User: The target is the STAS domain of glutaminase from Corynebacterium efficiens.

Target sequence: AVRAIEERGDTTVIQLQGAMNFSAAENFLFTVTDHDFTGEKVVLDISRVPMFRPMGRRLVKEGLRRIRDNGFKVAIYDPEDILPDFDFSDGTKSPQVDDPEEL

Starting minibinder: SAVAAQRARWRARLGGGENGRLFDVLARAQARLSERIDTALRDGSLSREEAEPAVDEHLAVTDRIMRLLQ

Folding the sequences together gives this model.
């Protein structure tokens, strides 16, 4: 589920925690859909996520697509590389990780 | 649960009238879809491919709810 949302300058960091099954990803989707993002960038931190279930991954992709479509640059901090081929739900290529160290 | 609490916060924003009644219908449908999907994936009665239509429907209901909240 969503563990934290932190504003760091012009970047919002969304930290997830635990396995991303459907219900955990539903929590993420609802949280980000209702959140008033500011600044320029959003980073999804999945360093505490041990695995994604397929339907959980689908909902996380959808949440990230919505953030991007609202005008924010989206990146994923994935130090364990559990999502090496991540694409948005509309088939757009994976978001670029700008700097995994800026978390 | 966290998603149930979120639905309650959304409901409170709409008040009564037609939008509140439509939300109540959509939220019940969403919650039933969520329960069906979670149960089926947990007990293995549905594969990923078999669950896809139910997730499609869940996202469509979510979109309708979001339009009411705008």
């Amino acid at each position: 589920a969503v563990r934290a949302i932190e504003e760091r300058g012009d970047t919002t960091v969304i930290q997830l925690q635990g396995a991303m099954n459907f219900s955990a990803a539903e929590n993420f989707l609802f949280t980000v859909t209702d959140h008033d993002f500011t600044g320029e960038k959003v980073v999804l931190d999945i360093s505490r996520v041990p695995m994604f279930r397929p339907m959980g991954r689908r909902l996380v992709k959808e949440g990230l697509r919505r953030i991007r479509d609202n005008g924010f640059k989206v990146a994923i901090y994935d130090p364990e590389d559990i999502l090496p081929d991540f694409d948005f739900s509309d088939g757009t290529k994976s978001p670029q990780v700008d700097d995994p160290e800026e978390l | 649960s966290a998603v149930a609490a979120q639905r309650a916060r959304w409901r409170a924003r709409l008040g009564g009238g037609e939008n509140g009644r439509l939300f109540d219908v959509l939220a019940r449908a969403q919650a039933r879809l969520s329960e069906r999907i979670d149960t089926a994936l947990r007990d293995g009665s549905l594969s990923r491919e078999e669950a896809e239509p139910a997730v499609d429907e869940h996202l469509a209901v979510t979109d309708r709810i979001m339009r009411l909240l705008q």

Expert: The structures and binding outcomes here are all predictions, with no experimental data behind them.

User: Binder E52, in helix 3, rests against target M55 and forms a salt bridge and a backbone hydrogen bond with target R58. Is binding worse or better after E52->W?

Expert: It is predicted to be worse, so the starting design remains the current lead. Tryptophan lies against both target residues but loses the polar links, and binder Q6 and W10 lose hydrogen bonds to target D34. Packing probably cannot replace those interactions.

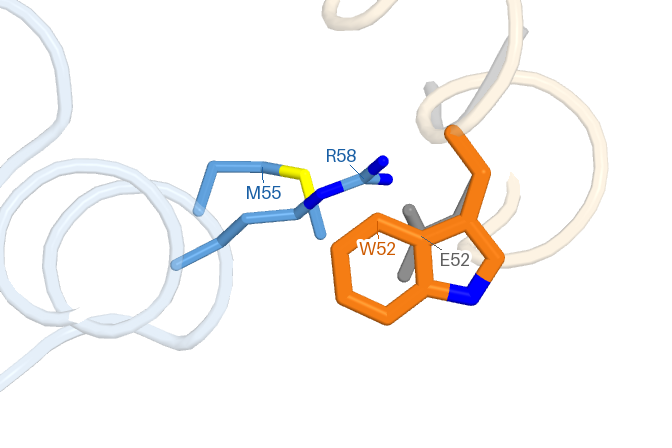
E52->W beside target M55 and R58, with the old side chain gray, the new one orange and target residues blue. In every panel, a dashed line is a polar contact in that particular model; only those that persist from model to model count as bonds in the text.

User: In helix 3, R48 touches target P54 and M55 near R57, while binder H58 contacts target F22, E26 and F30, hydrogen bonding to E26. Would a variant with R48->D and H58->V be preferred?

Expert: Yes, it is predicted to bind better and becomes the current lead. D48 forms a salt bridge with target R53 and a hydrogen bond to the M55 backbone, while V58 only grazes target E26. Trading repulsion for attraction at 48 plausibly helps, though this variant cannot separate the substitutions.

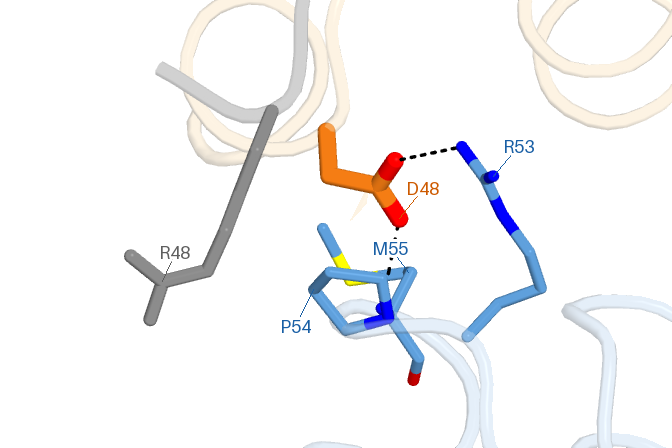
R48->D with target R53, P54 and M55.

User: Binder R7, in helix 1, skims target E26 and F30, and V58 skims that same glutamate. Is R7->W with V58->K worth synthesizing for tighter binding?

Expert: No, it is expected to bind worse. W7 meets target F30, and K58 reaches target F22 and pairs with E26. However, binder V3 and W10 lose contact with F30, so disturbed helix 1 packing may outweigh the new salt bridge.

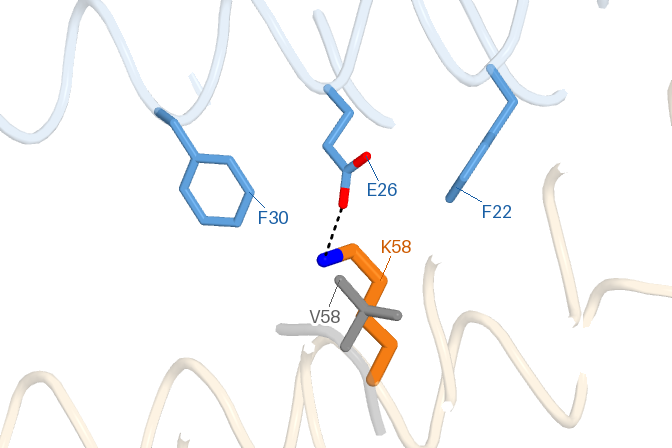
V58->K with target F22, E26 and F30.

User: Binder V3, early in helix 1, sits against target E26, N27 and F30. Is V3->T likely to make the binder stickier?

Expert: No, predicted binding is about the same, so valine stays. Threonine still touches E26 and F30, probably because its branched shape resembles valine's.

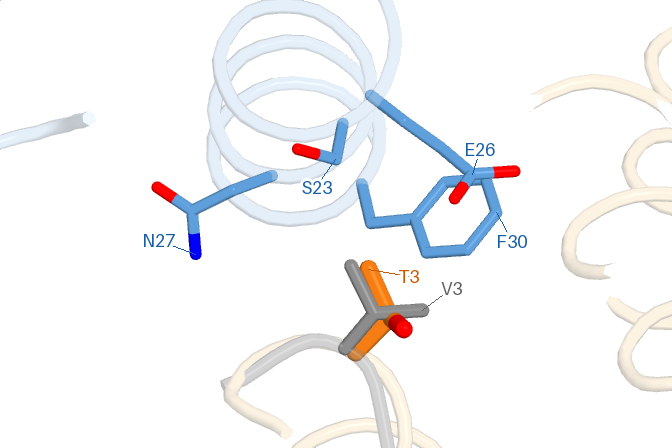
V3->T with target S23, E26, N27 and F30.

User: Binder Q30, in helix 2, leans on target F30. Does Q30->L make a worse or better binder than the current lead?

Expert: Neither, by prediction, and Q30 is kept. Leucine hardly reaches the ring, so its extra hydrophobicity seems to go unused.

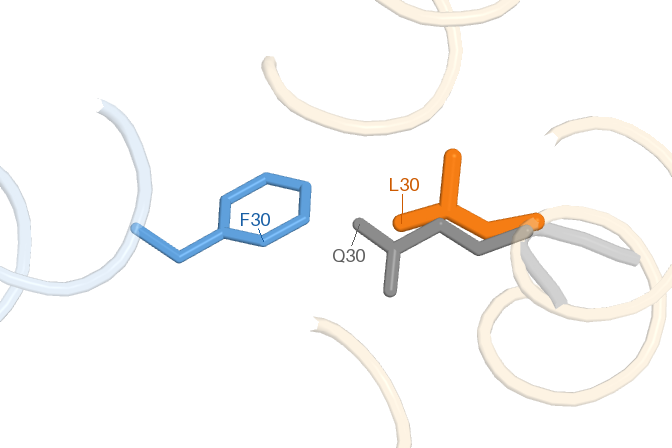
Q30->L beside target F30.

User: Binder D56, in helix 3, forms a salt bridge with target R58. Would D56->E be preferred for engaging the target?

Expert: Yes, modelled binding improves, and E56 joins the current lead. Glutamate makes the same salt bridge. Its extra methylene may ease the geometry or favor the helix, but the contacts alone do not explain the gain.

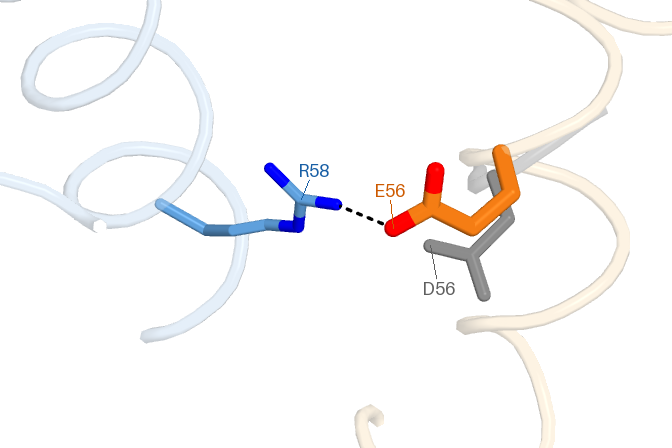
D56->E beside target R58.

User: Binder S34, in helix 2, hydrogen bonds to target E26. Is the S34->A variant worth making if I want tighter binding?

Expert: No, it is predicted to bind far worse. Alanine loses the hydrogen bond and touches target F22 and M55 as the binder shifts its pose. The serine hydroxyl probably helps hold the binder in register.

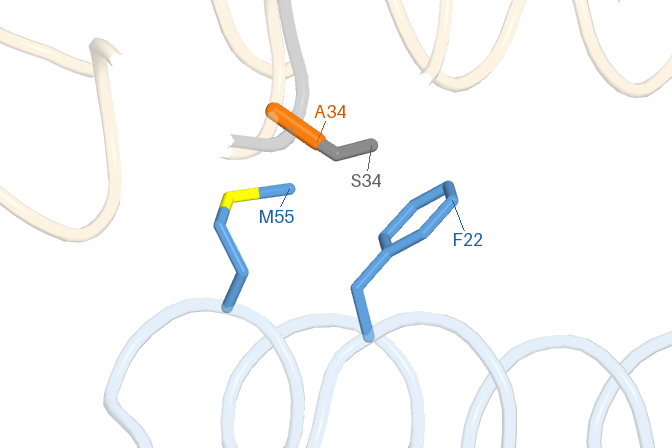
S34->A with target F22 and M55, the old binder laid onto the new pose.

User: In helix 1, A2 touches target N27, and binder Q6 lightly brushes target F30, T31 and D34. Are A2->H and Q6->H together likely to add stickiness?

Expert: No, computed binding is far weaker. Both histidines hydrogen bond to target T31, with H2 also bonding to target N27 and H6 to target D34. Meanwhile, binder V3 loses packing and binder R13 loses its salt bridge to D34. The rings may displace useful contacts, though neither can be blamed alone.

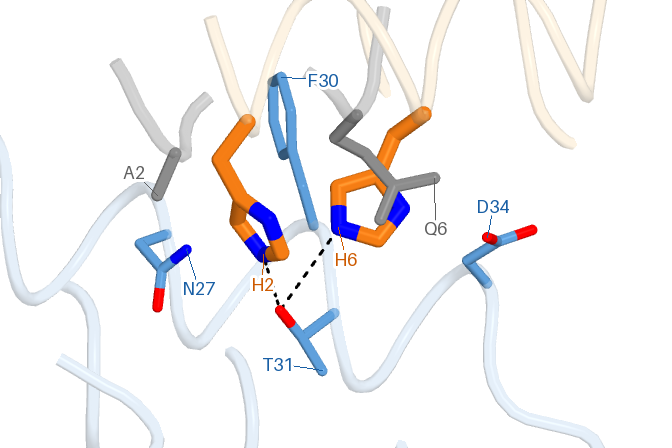
A2->H and Q6->H with target N27, F30, T31 and D34.

User: Binder S34 bonds to target E26, while binder V58 only grazes target E26 and F30. Is binding worse or better with S34->A and V58->W?

Expert: It is probably worse in the prediction, so neither is kept. A34 makes little contact, while W58 spreads across target F22, E26, L29, F30 and L59. That packing may partly offset the missing hydroxyl, since the alanine alone is so costly.

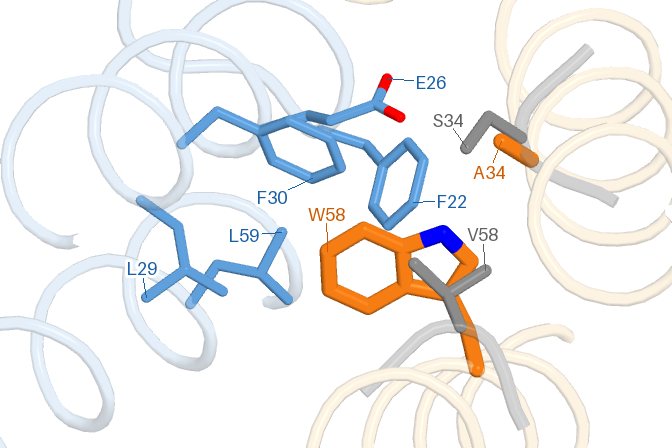
S34->A and V58->W with target F22, E26, L29, F30 and L59.

User: Binder V3 contacts target E26, N27 and F30, and binder S34 bonds to E26. Would V3->M with S34->N be preferred over the current lead?

Expert: No, the current lead is predicted to bind far better. M3 loses target F30, while N34 keeps the hydrogen bond and touches target F22. Binder W10 also lets go of target D34. The larger side chains may unsettle the fit, but their separate effects are unknown.

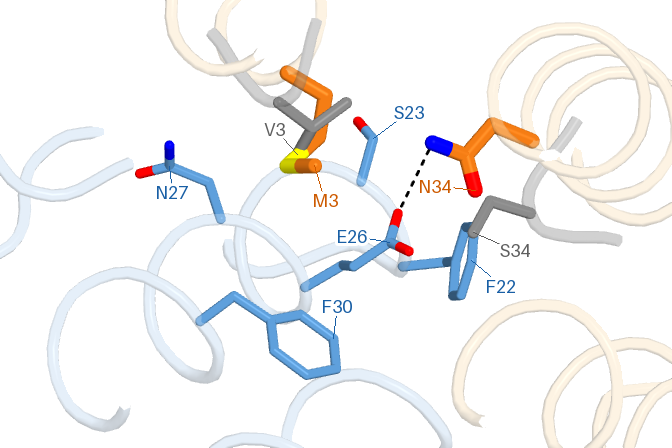
V3->M and S34->N with target F22, S23, E26, N27 and F30.

User: Binder E56 pairs with target R58, while its helix 3 neighbor E57 has no lasting target contact. Is E56->Q with E57->R worth synthesizing?

Expert: Probably not; predicted binding looks unchanged, and the current lead stays. Q56 only brushes R58, and the binder's new R57 finds no steady partner. Either the salt bridge is dispensable or the second substitution compensates; the contacts do not settle which.

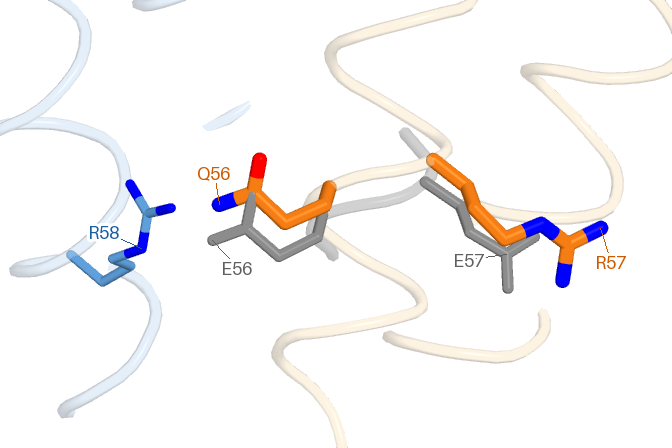
E56->Q and E57->R with target R58.

User: Binder V58 makes only glancing contact with target E26 and F30. Is V58->Y likely to make the binder stickier?

Expert: Yes, it is predicted to be stickier and becomes the current lead. Tyrosine settles against target F22, E26 and L59 and hydrogen bonds to E26. Its ring probably fills space that valine leaves open, while its hydroxyl suits the nearby acid.

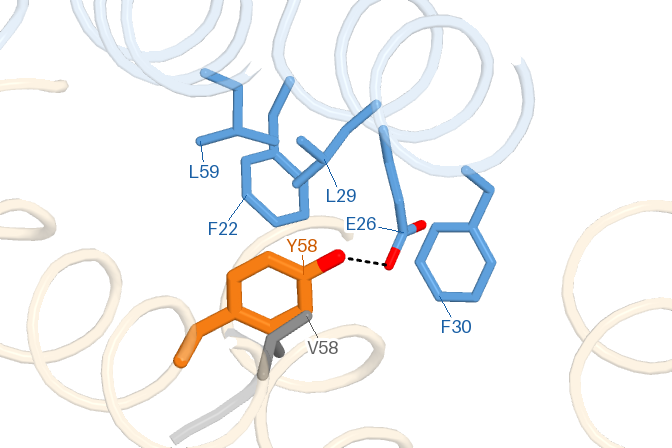
V58->Y with target F22, E26, L29, F30 and L59.

User: Binder R7 now lies against target F30. Is the binder worse or better after R7->Y?

Expert: It is predicted to bind worse, so R7 stays. Tyrosine also touches F30, but binder V3 loses target E26 and F30, and binder Q6 loses its hydrogen bond to target D34. As in the variant containing W7, a bulky ring may disturb neighboring helix 1 contacts.

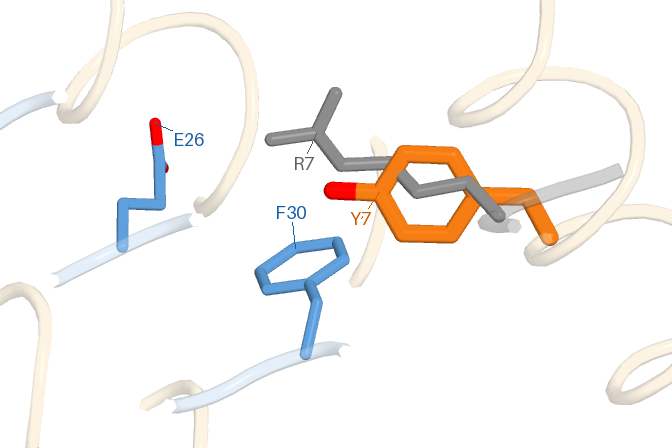
R7->Y with target E26 and F30.

User: Binder Y58 contacts target F22, E26 and L59, with a hydrogen bond to E26. Would Y58->W be preferred?

Expert: No, the current lead is expected to bind better. Tryptophan additionally reaches target L29 and F30 but loses the hydrogen bond, and several helix 1 contacts disappear. Fit and a well-placed hydroxyl seem to matter more than size.

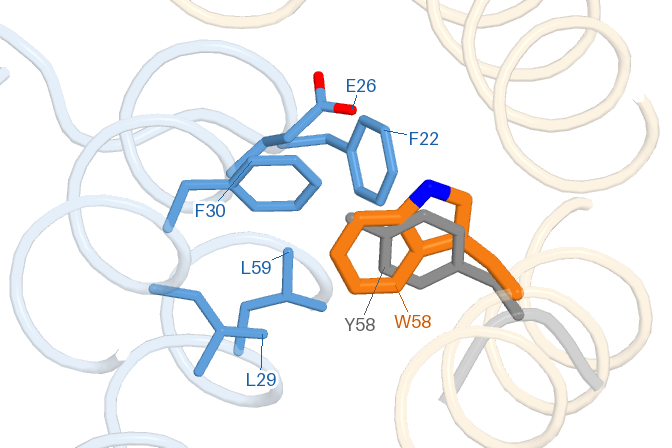
Y58->W with target F22, E26, L29, F30 and L59.

User: Binder D48 touches target R53, P54 and M55, with a salt bridge to R53 and a hydrogen bond to the M55 backbone. Is D48->V likely to be stickier?

Expert: No, predicted binding is far weaker, so D48 stays. Valine still touches P54 and M55 but makes neither polar interaction. This single substitution suggests that the carboxylate is an important anchor.

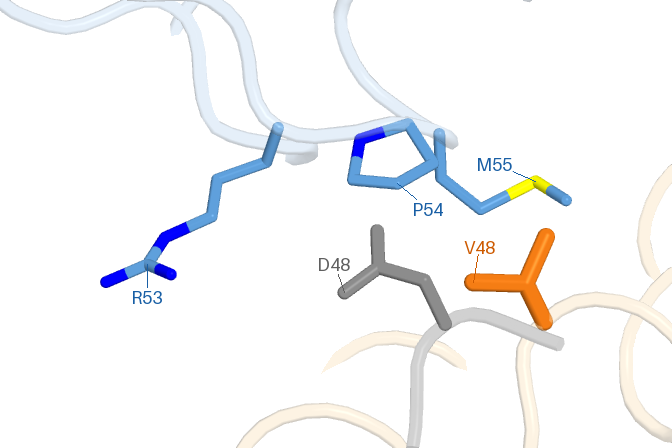
D48->V with target R53, P54 and M55.

User: Which design comes out best overall?

Expert: The one carrying R48->D, D56->E and H58->Y, the last reached by way of valine. It is predicted to bind far better than the start, with a confidently modelled interface.

Final sequence: SAVAAQRARWRARLGGGENGRLFDVLARAQARLSERIDTALRDGSLSDEEAEPAVEEYLAVTDRIMRLLQ

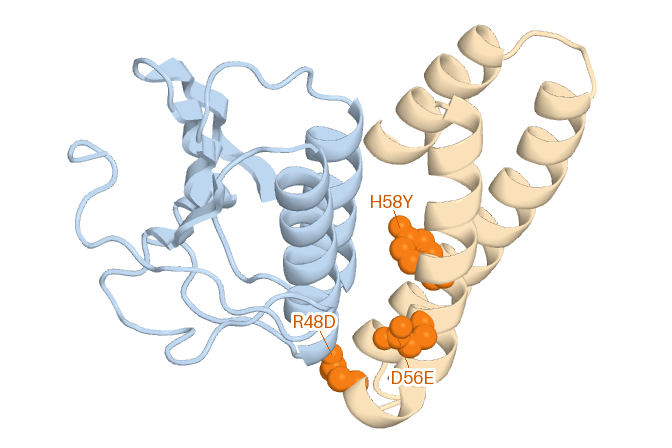
The final complex, with the target pale blue, the binder pale orange and side chains that differ from the start as orange spheres.

User: What does this target want from a binder?

Expert: The predictions favor well-placed polar groups around a hydrophobic patch. The clearest preferences are aspartate at binder position 48, facing target R53, and serine at 34 and tyrosine at 58, both hydrogen bonding to target E26. Glutamate is favored over aspartate at 56, though its salt bridge may not be essential.

In the model, binder I37, L41 and V55 cover the target's F22 and M55 patch, while binder V3, Q6, R7 and W10 surround target F30. Threonine at 3 and leucine at 30 are tolerated without gain.

The predictions disfavor stripping the polar groups from 34 or 48, placing tryptophan at 52 or 58, and adding rings to helix 1, whether at 7 or at 2 and 6 together. They favor side chains that fit their own site while leaving the rest of the interface well seated.